Designing a nanobody against a DUF3227 domain-containing protein

The target was a DUF3227 domain-containing protein from a Thermoproteota archaeon.

Target sequence: MREDIMQDPVARKFNANFFEDMLANAVVETLEEILGSVATGAIIRMIAELNQSSRESALRDPKALHLGLLGLFGKEGKIIERRILQKLRNNVEAQIDVDGDFLEEIEKIGISYFML

Starting nanobody, numbered sequentially along the chain: EVQLVESGGGLVQPGGSLTLSCAASGFSISGQIMAWYRQAPGKKRELVAGIGTTGFTAYMDSVKGRFTISRDNAKNSVYLQMNSLRAEDTAVYYCATQRSLLGPRSEGLSSEPLWGQGTLVTVSS

Predicted structure:
Amino acid sequence: MREDIMQDPVARKFNANFFEDMLANAVVETLEEILGSVATGAIIRMIAELNQSSRESALRDPKALHLGLLGLFGKEGKIIERRILQKLRNNVEAQIDVDGDFLEEIEKIGISYFML
Amino acid sequence: EVQLVESGGGLVQPGGSLTLSCAASGFSISGQIMAWYRQAPGKKRELVAGIGTTGFTAYMDSVKGRFTISRDNAKNSVYLQMNSLRAEDTAVYYCATQRSLLGPRSEGLSSEPLWGQGTLVTVSS
């Protein structure tokens, strides 16, 4: 359950796979809040098709997400990215600039958790 | 075979400088987060510095301004320039790598960190 993962990062093995799952959850939650469940499914499928990958893989790939969100939503894609970063910031100890570059901020989280 | 090999450790007086090198083989560091850790006798291994694929760097508080991490993807190597060394910096220094989410997901490396064997730095007056 998502709450168990988020309660105590020290109690869980942090690694790239854990971070990928955290990202995927943040993306789905953000899109559902903005667009609802049906549209979210369609958007994720379109991002996966653009990335030539599975939905699971696309959700865990920040480059695929960046290109897909900006390609599908243009300027509004950056607003979605900001919301994704906000959700990640709530769940990590790293200093995240939600208005910063999406890919750069994602990697800052990885460095912070790898280094813990 | 996949490995990290540290070099450049040695004996140095307080206030001196050393450059540590970490050469990677069997994989490309271009998709990797790279880091230096150290472990002094009887102490926990601790992070010294990290560097991402975008060039973002992070340092532990006690080494900020004295140590500089850098990477050279063309040489498949990472460096730690250590200046103004103190007795407290005495430790075995380890290079480490982990997949960046910005790197290819199909990299042959596991999600677990890969570590080198270490290089000893002794700071003694």

All the structures and binding effects we will discuss were computed, not measured, and they may be mistaken.

1. With Thr97Leu and Leu102Glu applied in the nanobody's CDR3, predicted binding was greatly reduced. Thr97 had only grazed the target's Phe114, but Leu102 had rested against target Pro62, Leu103 and Glu107, with a backbone hydrogen bond to target Lys63. The mutant could not be placed reliably. A carboxylate probably sat badly among hydrophobic groups and beside another glutamate, although Leu97 may have shared the blame. The starting design stayed as our baseline, meaning the best design so far.

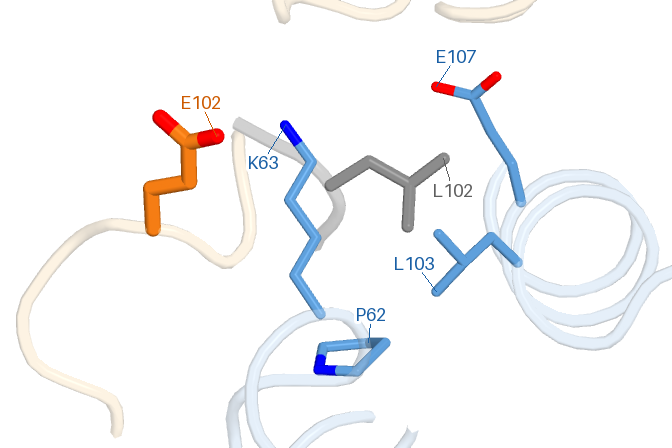
Leu102Glu laid onto the earlier pose, with the old side chain gray, the new one orange, and target Pro62, Lys63, Leu103 and Glu107 blue. The close-ups each come from a single predicted structure, whose polar contacts are dashed; the text counts only contacts that most of the models share.

2. The Thr53Val mutation in CDR2, together with Ser111Met in CDR3, hurt predicted binding. Valine has a methyl where threonine has a hydroxyl, so position 53 kept its backbone hydrogen bond to target Glu107 but lost the side-chain one. The binder's residue 111 moved from target Asn15 to target Asn17, and the whole nanobody shifted, taking its Ala35 and Tyr37 off target Met115. The missing hydroxyl was a plausible cause, but it was not tested alone. Neither mutation was kept.

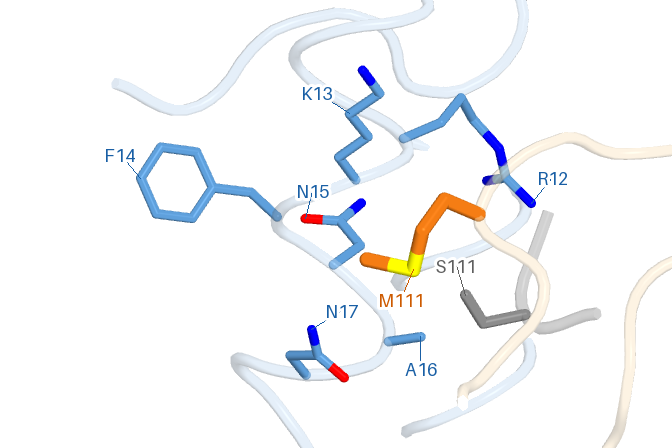
Ser111Met beside the target segment from Arg12 to Asn17.

3. When we introduced Ser100Tyr and Leu101Gln in CDR3, what we saw was much looser modelled binding. Ser100 had hydrogen-bonded to target Glu107, while Leu101 had nestled among target Ala16, Phe19, Glu20, Pro62 and Ile106. No convincing complex emerged. The tyrosine may have been too bulky, or the glutamine too polar for that largely hydrophobic patch, and we dropped both.

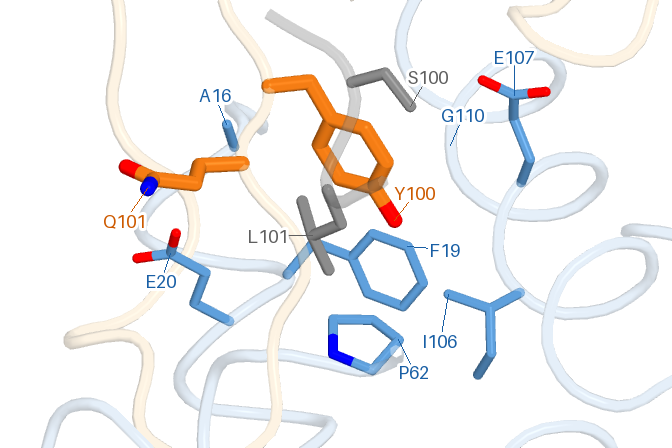
Ser100Tyr and Leu101Gln laid onto the earlier pose, near target Phe19, Pro62, Ile106 and Glu107.

4. Phe56Tyr, in CDR2, rendered the nanobody a more potent binder than the baseline, according to the prediction. Both rings lay against target Lys108 and Ile111, so the local contacts did not explain the gain. Elsewhere, the binder's Ala96 reached target Phe114, while binder Ala35 and Ser111 let go of target Met115 and Asn15, respectively. This mutant became the baseline.

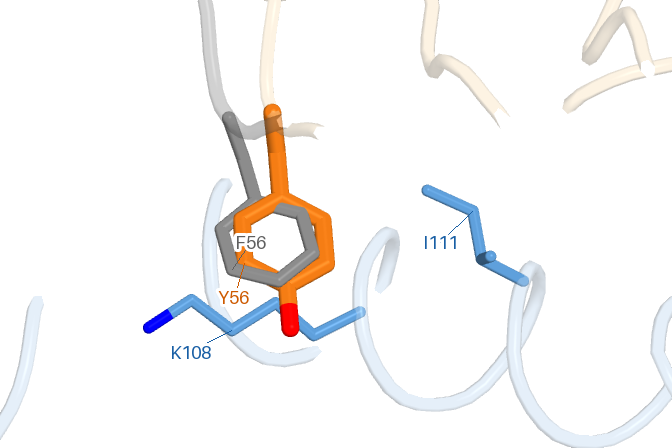
Phe56Tyr with target Lys108 and Ile111.

5. With Tyr56Phe and Leu101Pro applied, binding was expected to be reduced. Phe56 still met target Lys108 and Ile111, and added target Glu104. Proline at 101 stayed on target Phe19 but exchanged target Glu20 and Pro62 for Ile106, Gly110 and Phe114. Undoing the favorable tyrosine could have accounted for the decline, so we learned little about the proline itself. The baseline kept Tyr56 and Leu101.

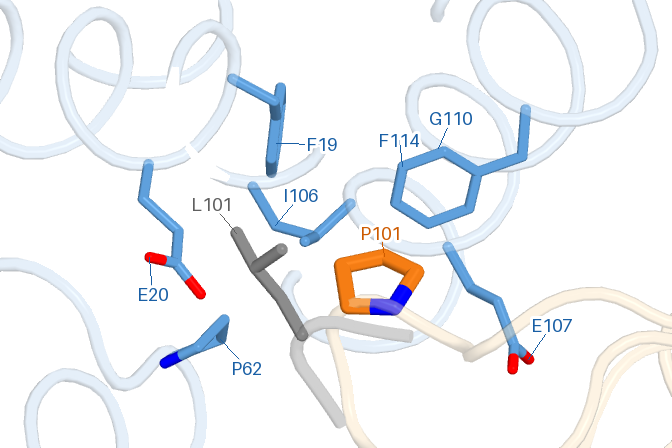
Leu101Pro among target Phe19, Glu20, Pro62, Ile106, Gly110 and Phe114.

6. The paired CDR2 mutations Tyr56Leu and Ala58Leu helped predicted binding. Leu56 covered target Lys108 and Ile111 as tyrosine had, suggesting that this contact needed no aromatic ring. Position 58 left target Met115 for target Ile111 and Ser112, and the binder's Leu101 picked up target Ile106. Two leucines around one target isoleucine plausibly made a snugger hydrophobic fit, though neither could be credited alone. Both went into the baseline.

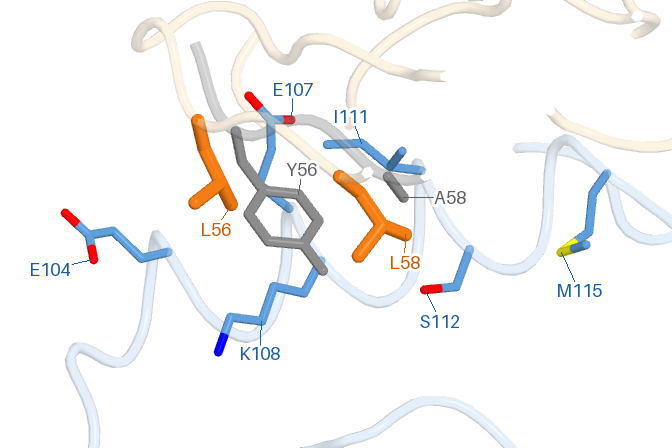
Tyr56Leu and Ala58Leu near target Lys108, Ile111, Ser112 and Met115.

7. On introducing Gly50Ile in CDR2 and Ala96Val in CDR3, we saw far looser computed binding. Gly50 had just brushed target Ile111, whereas isoleucine pressed against it; position 96 remained at the fringe of target Phe114. The nanobody moved, its Gln98 lost target Asn15, and its Arg99 lost target Ala16 and Asn17. The added bulk may have pushed the binder out of place. We kept neither mutation.

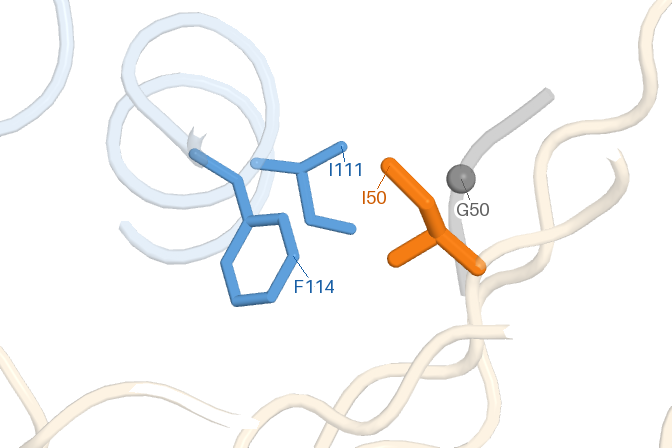
Gly50Ile with target Ile111 and Phe114.

8. Thr53Ser and Thr54Leu, neighbors in CDR2, were predicted to render the nanobody less potent at binding than the baseline. Serine preserved both hydrogen bonds to target Glu107. Thr54 had hardly reached that glutamate in the baseline, while Leu54 leaned on it and on target Glu104, and made a backbone hydrogen bond to target Glu107. The binder's Gln98 did lose target Asn15, but the contacts offered no clear explanation. The baseline stood.

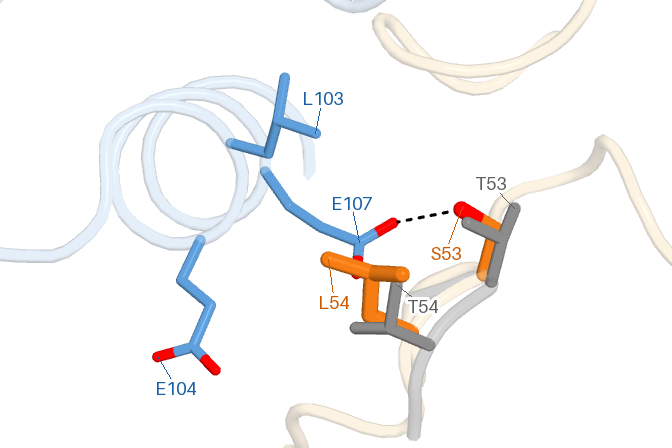
Thr53Ser and Thr54Leu beside target Leu103, Glu104 and Glu107.

9. With Leu101Pro and Gly103Ser applied in CDR3, modelled binding was enhanced. Proline retained target Phe19 and Ile106, and traded target Ala16, Glu20 and Pro62 for Glu107, Gly110 and Phe114. Binder position 103 made no lasting contact before or after. Among other adjustments, the binder's Leu102 gained target Ile106, while its Tyr37 lost a hydrogen bond to the backbone of target Met115. The compact proline ring may have suited the target helix, and either mutation could have stiffened the loop. We carried both forward.

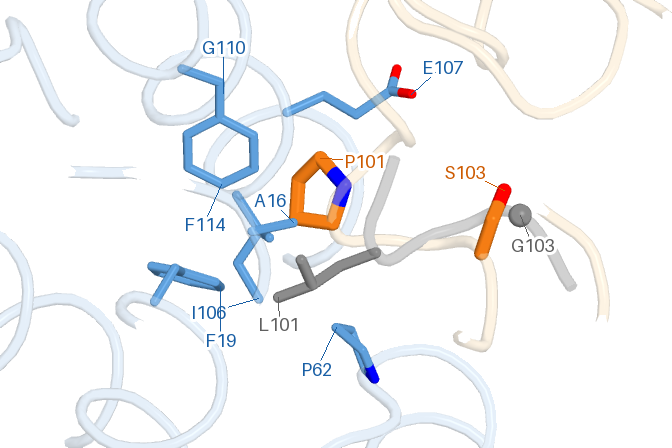
Leu101Pro and Gly103Ser with target Phe19, Ile106, Glu107, Gly110 and Phe114.

10. The CDR3 mutations Gln98Glu and Arg105Gly badly hurt predicted binding. Gln98 had lain against target Phe114, and Arg105 had supplied a hydrogen bond to target Asn17 and a salt bridge to target Glu20. The mutant found no dependable binding position. Glycine could replace neither arginine interaction, and both mutations made the loop more negative opposite a glutamate-rich surface, which probably mattered too. Both were discarded.

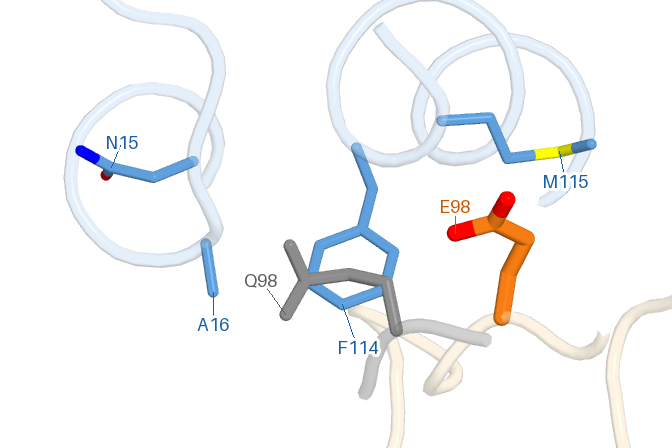
Gln98Glu near target Asn15, Ala16, Phe114 and Met115.

11. When we introduced Thr53Val and Pro101Leu, the prediction was much looser binding. Valine again gave up the side-chain hydrogen bond to target Glu107. Leucine reached target Ala16 and Ile109 but abandoned target Glu107 and Phe114, and the binder's Thr54 and Leu58 came off target Glu104 and Lys108, respectively. Both mutants containing Val53 had now fared poorly, which pointed to the hydroxyl without isolating it. Thr53 and Pro101 stayed.

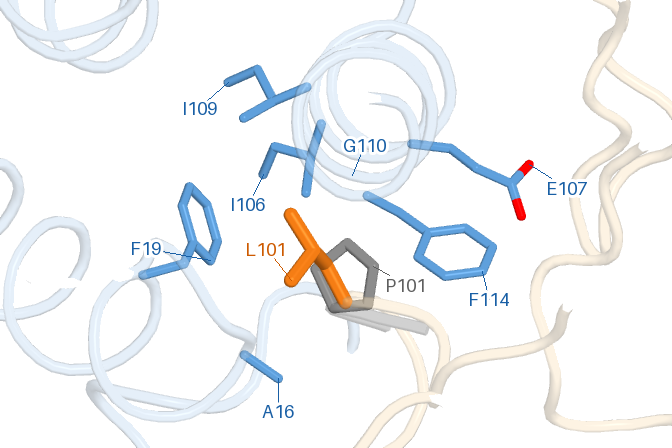
Pro101Leu among target Ala16, Phe19, Ile106, Glu107, Ile109, Gly110 and Phe114.

12. Gly50Met left the nanobody far less potent than the baseline in computed binding. Methionine turned a glancing contact with target Ile111 into a full one, but the binder was displaced. Its CDR1 residue Ile33 lost target Gly110 and Phe114, and its framework Tyr37 lost target Met115. This single mutation echoed the mutant containing Ile50, suggesting there was no room here for a large side chain. We retained glycine.

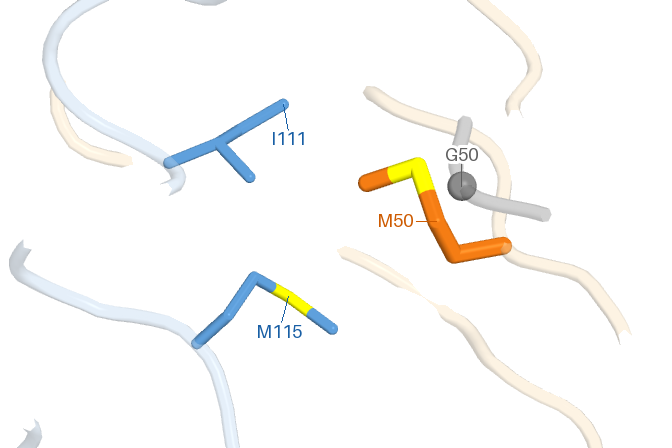
Gly50Met with target Ile111 and Met115.

13. With Ala96Asn applied at the base of CDR3, predicted binding was reduced. Alanine had sat against target Met115, whereas asparagine held no consistent contact. The binder's Ala35 picked up that methionine, but its Ile33, Thr54 and Leu56 lost target Phe114, Glu104 and Glu107, respectively. A larger, polar amide was probably a poor substitute for a methyl in this greasy spot, and alanine remained.

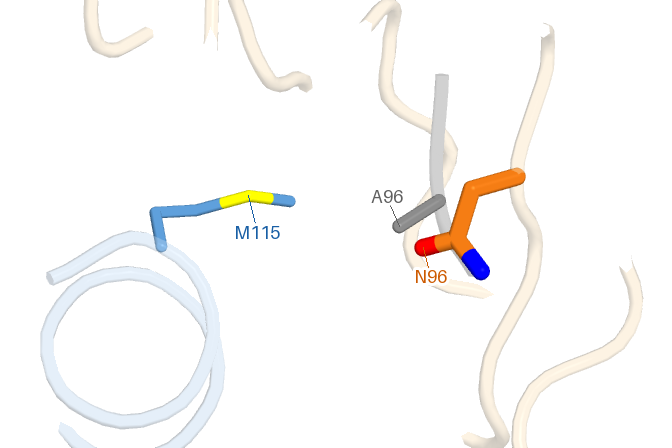
Ala96Asn beside target Met115.

14. The Gly52Pro mutation in CDR2 severely hurt modelled binding. Glycine had skimmed target Glu107 and Ile111, and proline engaged both. However, the nanobody changed position, separating its Leu56 from target Glu107, its Arg99 from target Asn17 and its Pro101 from target Phe114. The ring's bulk or its restricted backbone may have disturbed the close approach to the helix. The baseline was unchanged.

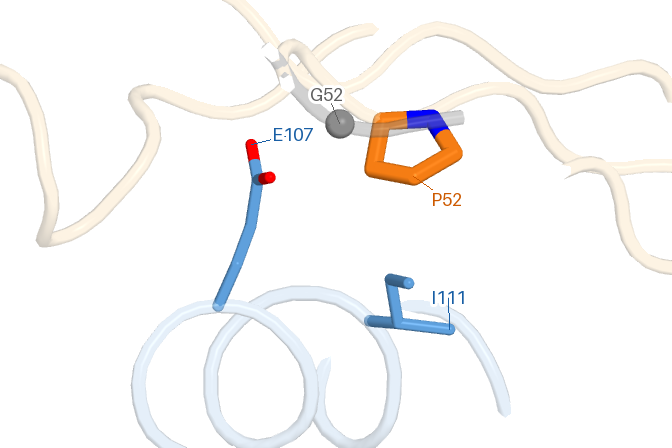
Gly52Pro with target Glu107 and Ile111.

15. On introducing Gln98Val and Leu102Val in CDR3, we saw far looser predicted binding. Val98 kept target Phe114 and added target Met115, while Val102 met target Pro62, Leu103, Ile106 and Glu107, just as leucine had. These contacts did not explain so large a drop. Farther away, the binder's Ile33, Leu56 and Leu58 lost target Phe114, Glu107 and Lys108, respectively, so the shorter, beta-branched side chains may have altered how the binder sat. Neither was adopted.

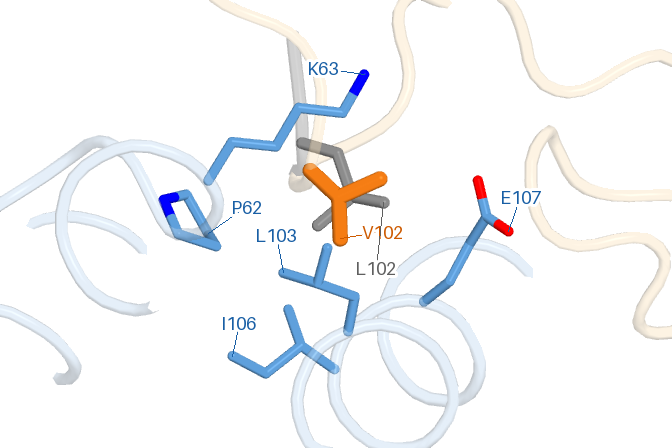
Leu102Val among target Pro62, Lys63, Leu103, Ile106 and Glu107.

The best design overall was therefore mutant 9, which differed from the start by Phe56Leu, Ala58Leu, Leu101Pro and Gly103Ser. It was predicted to bind far better than the starting nanobody, through a confidently modelled interface.

Final sequence: EVQLVESGGGLVQPGGSLTLSCAASGFSISGQIMAWYRQAPGKKRELVAGIGTTGLTLYMDSVKGRFTISRDNAKNSVYLQMNSLRAEDTAVYYCATQRSPLSPRSEGLSSEPLWGQGTLVTVSS

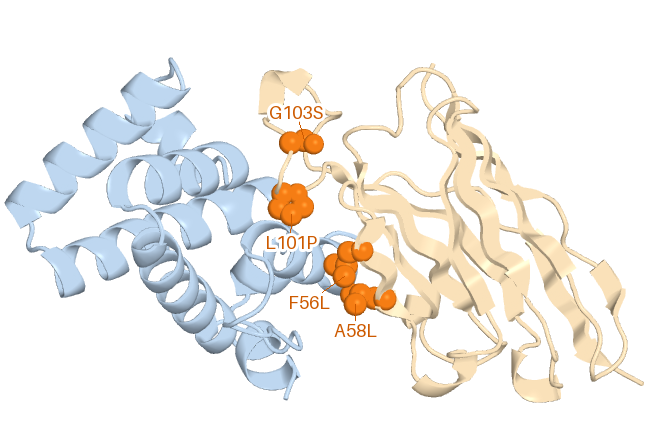
The final complex, with the target pale blue, the binder pale orange and the side chains that differ from the start as orange spheres.

So what did this target want from a binder? The predictions favored hydrophobic cover along the target stretch from Leu103 to Met115. The binder supplied it through Ile33, Tyr37, leucines at 56, 58 and 102, a small alanine at 96, and proline at 101, which came paired with Ser103. They also favored keeping the polar partners: binder hydroxyls at 53, 54 and 100 for target Glu107, and binder arginines at 99 and 105 for target Asn17 and Glu20. Much of that picture rested on contacts and paired mutations, so the individual contributions remained uncertain.

The predictions most clearly disfavored bulk at the binder's Gly50, proline at its Gly52 and asparagine at its Ala96. Less directly, they argued against polar or charged residues at binder positions 101 and 102, and against replacing its Gln98. A new local contact was generally a poor trade when it moved the rest of the nanobody out of place.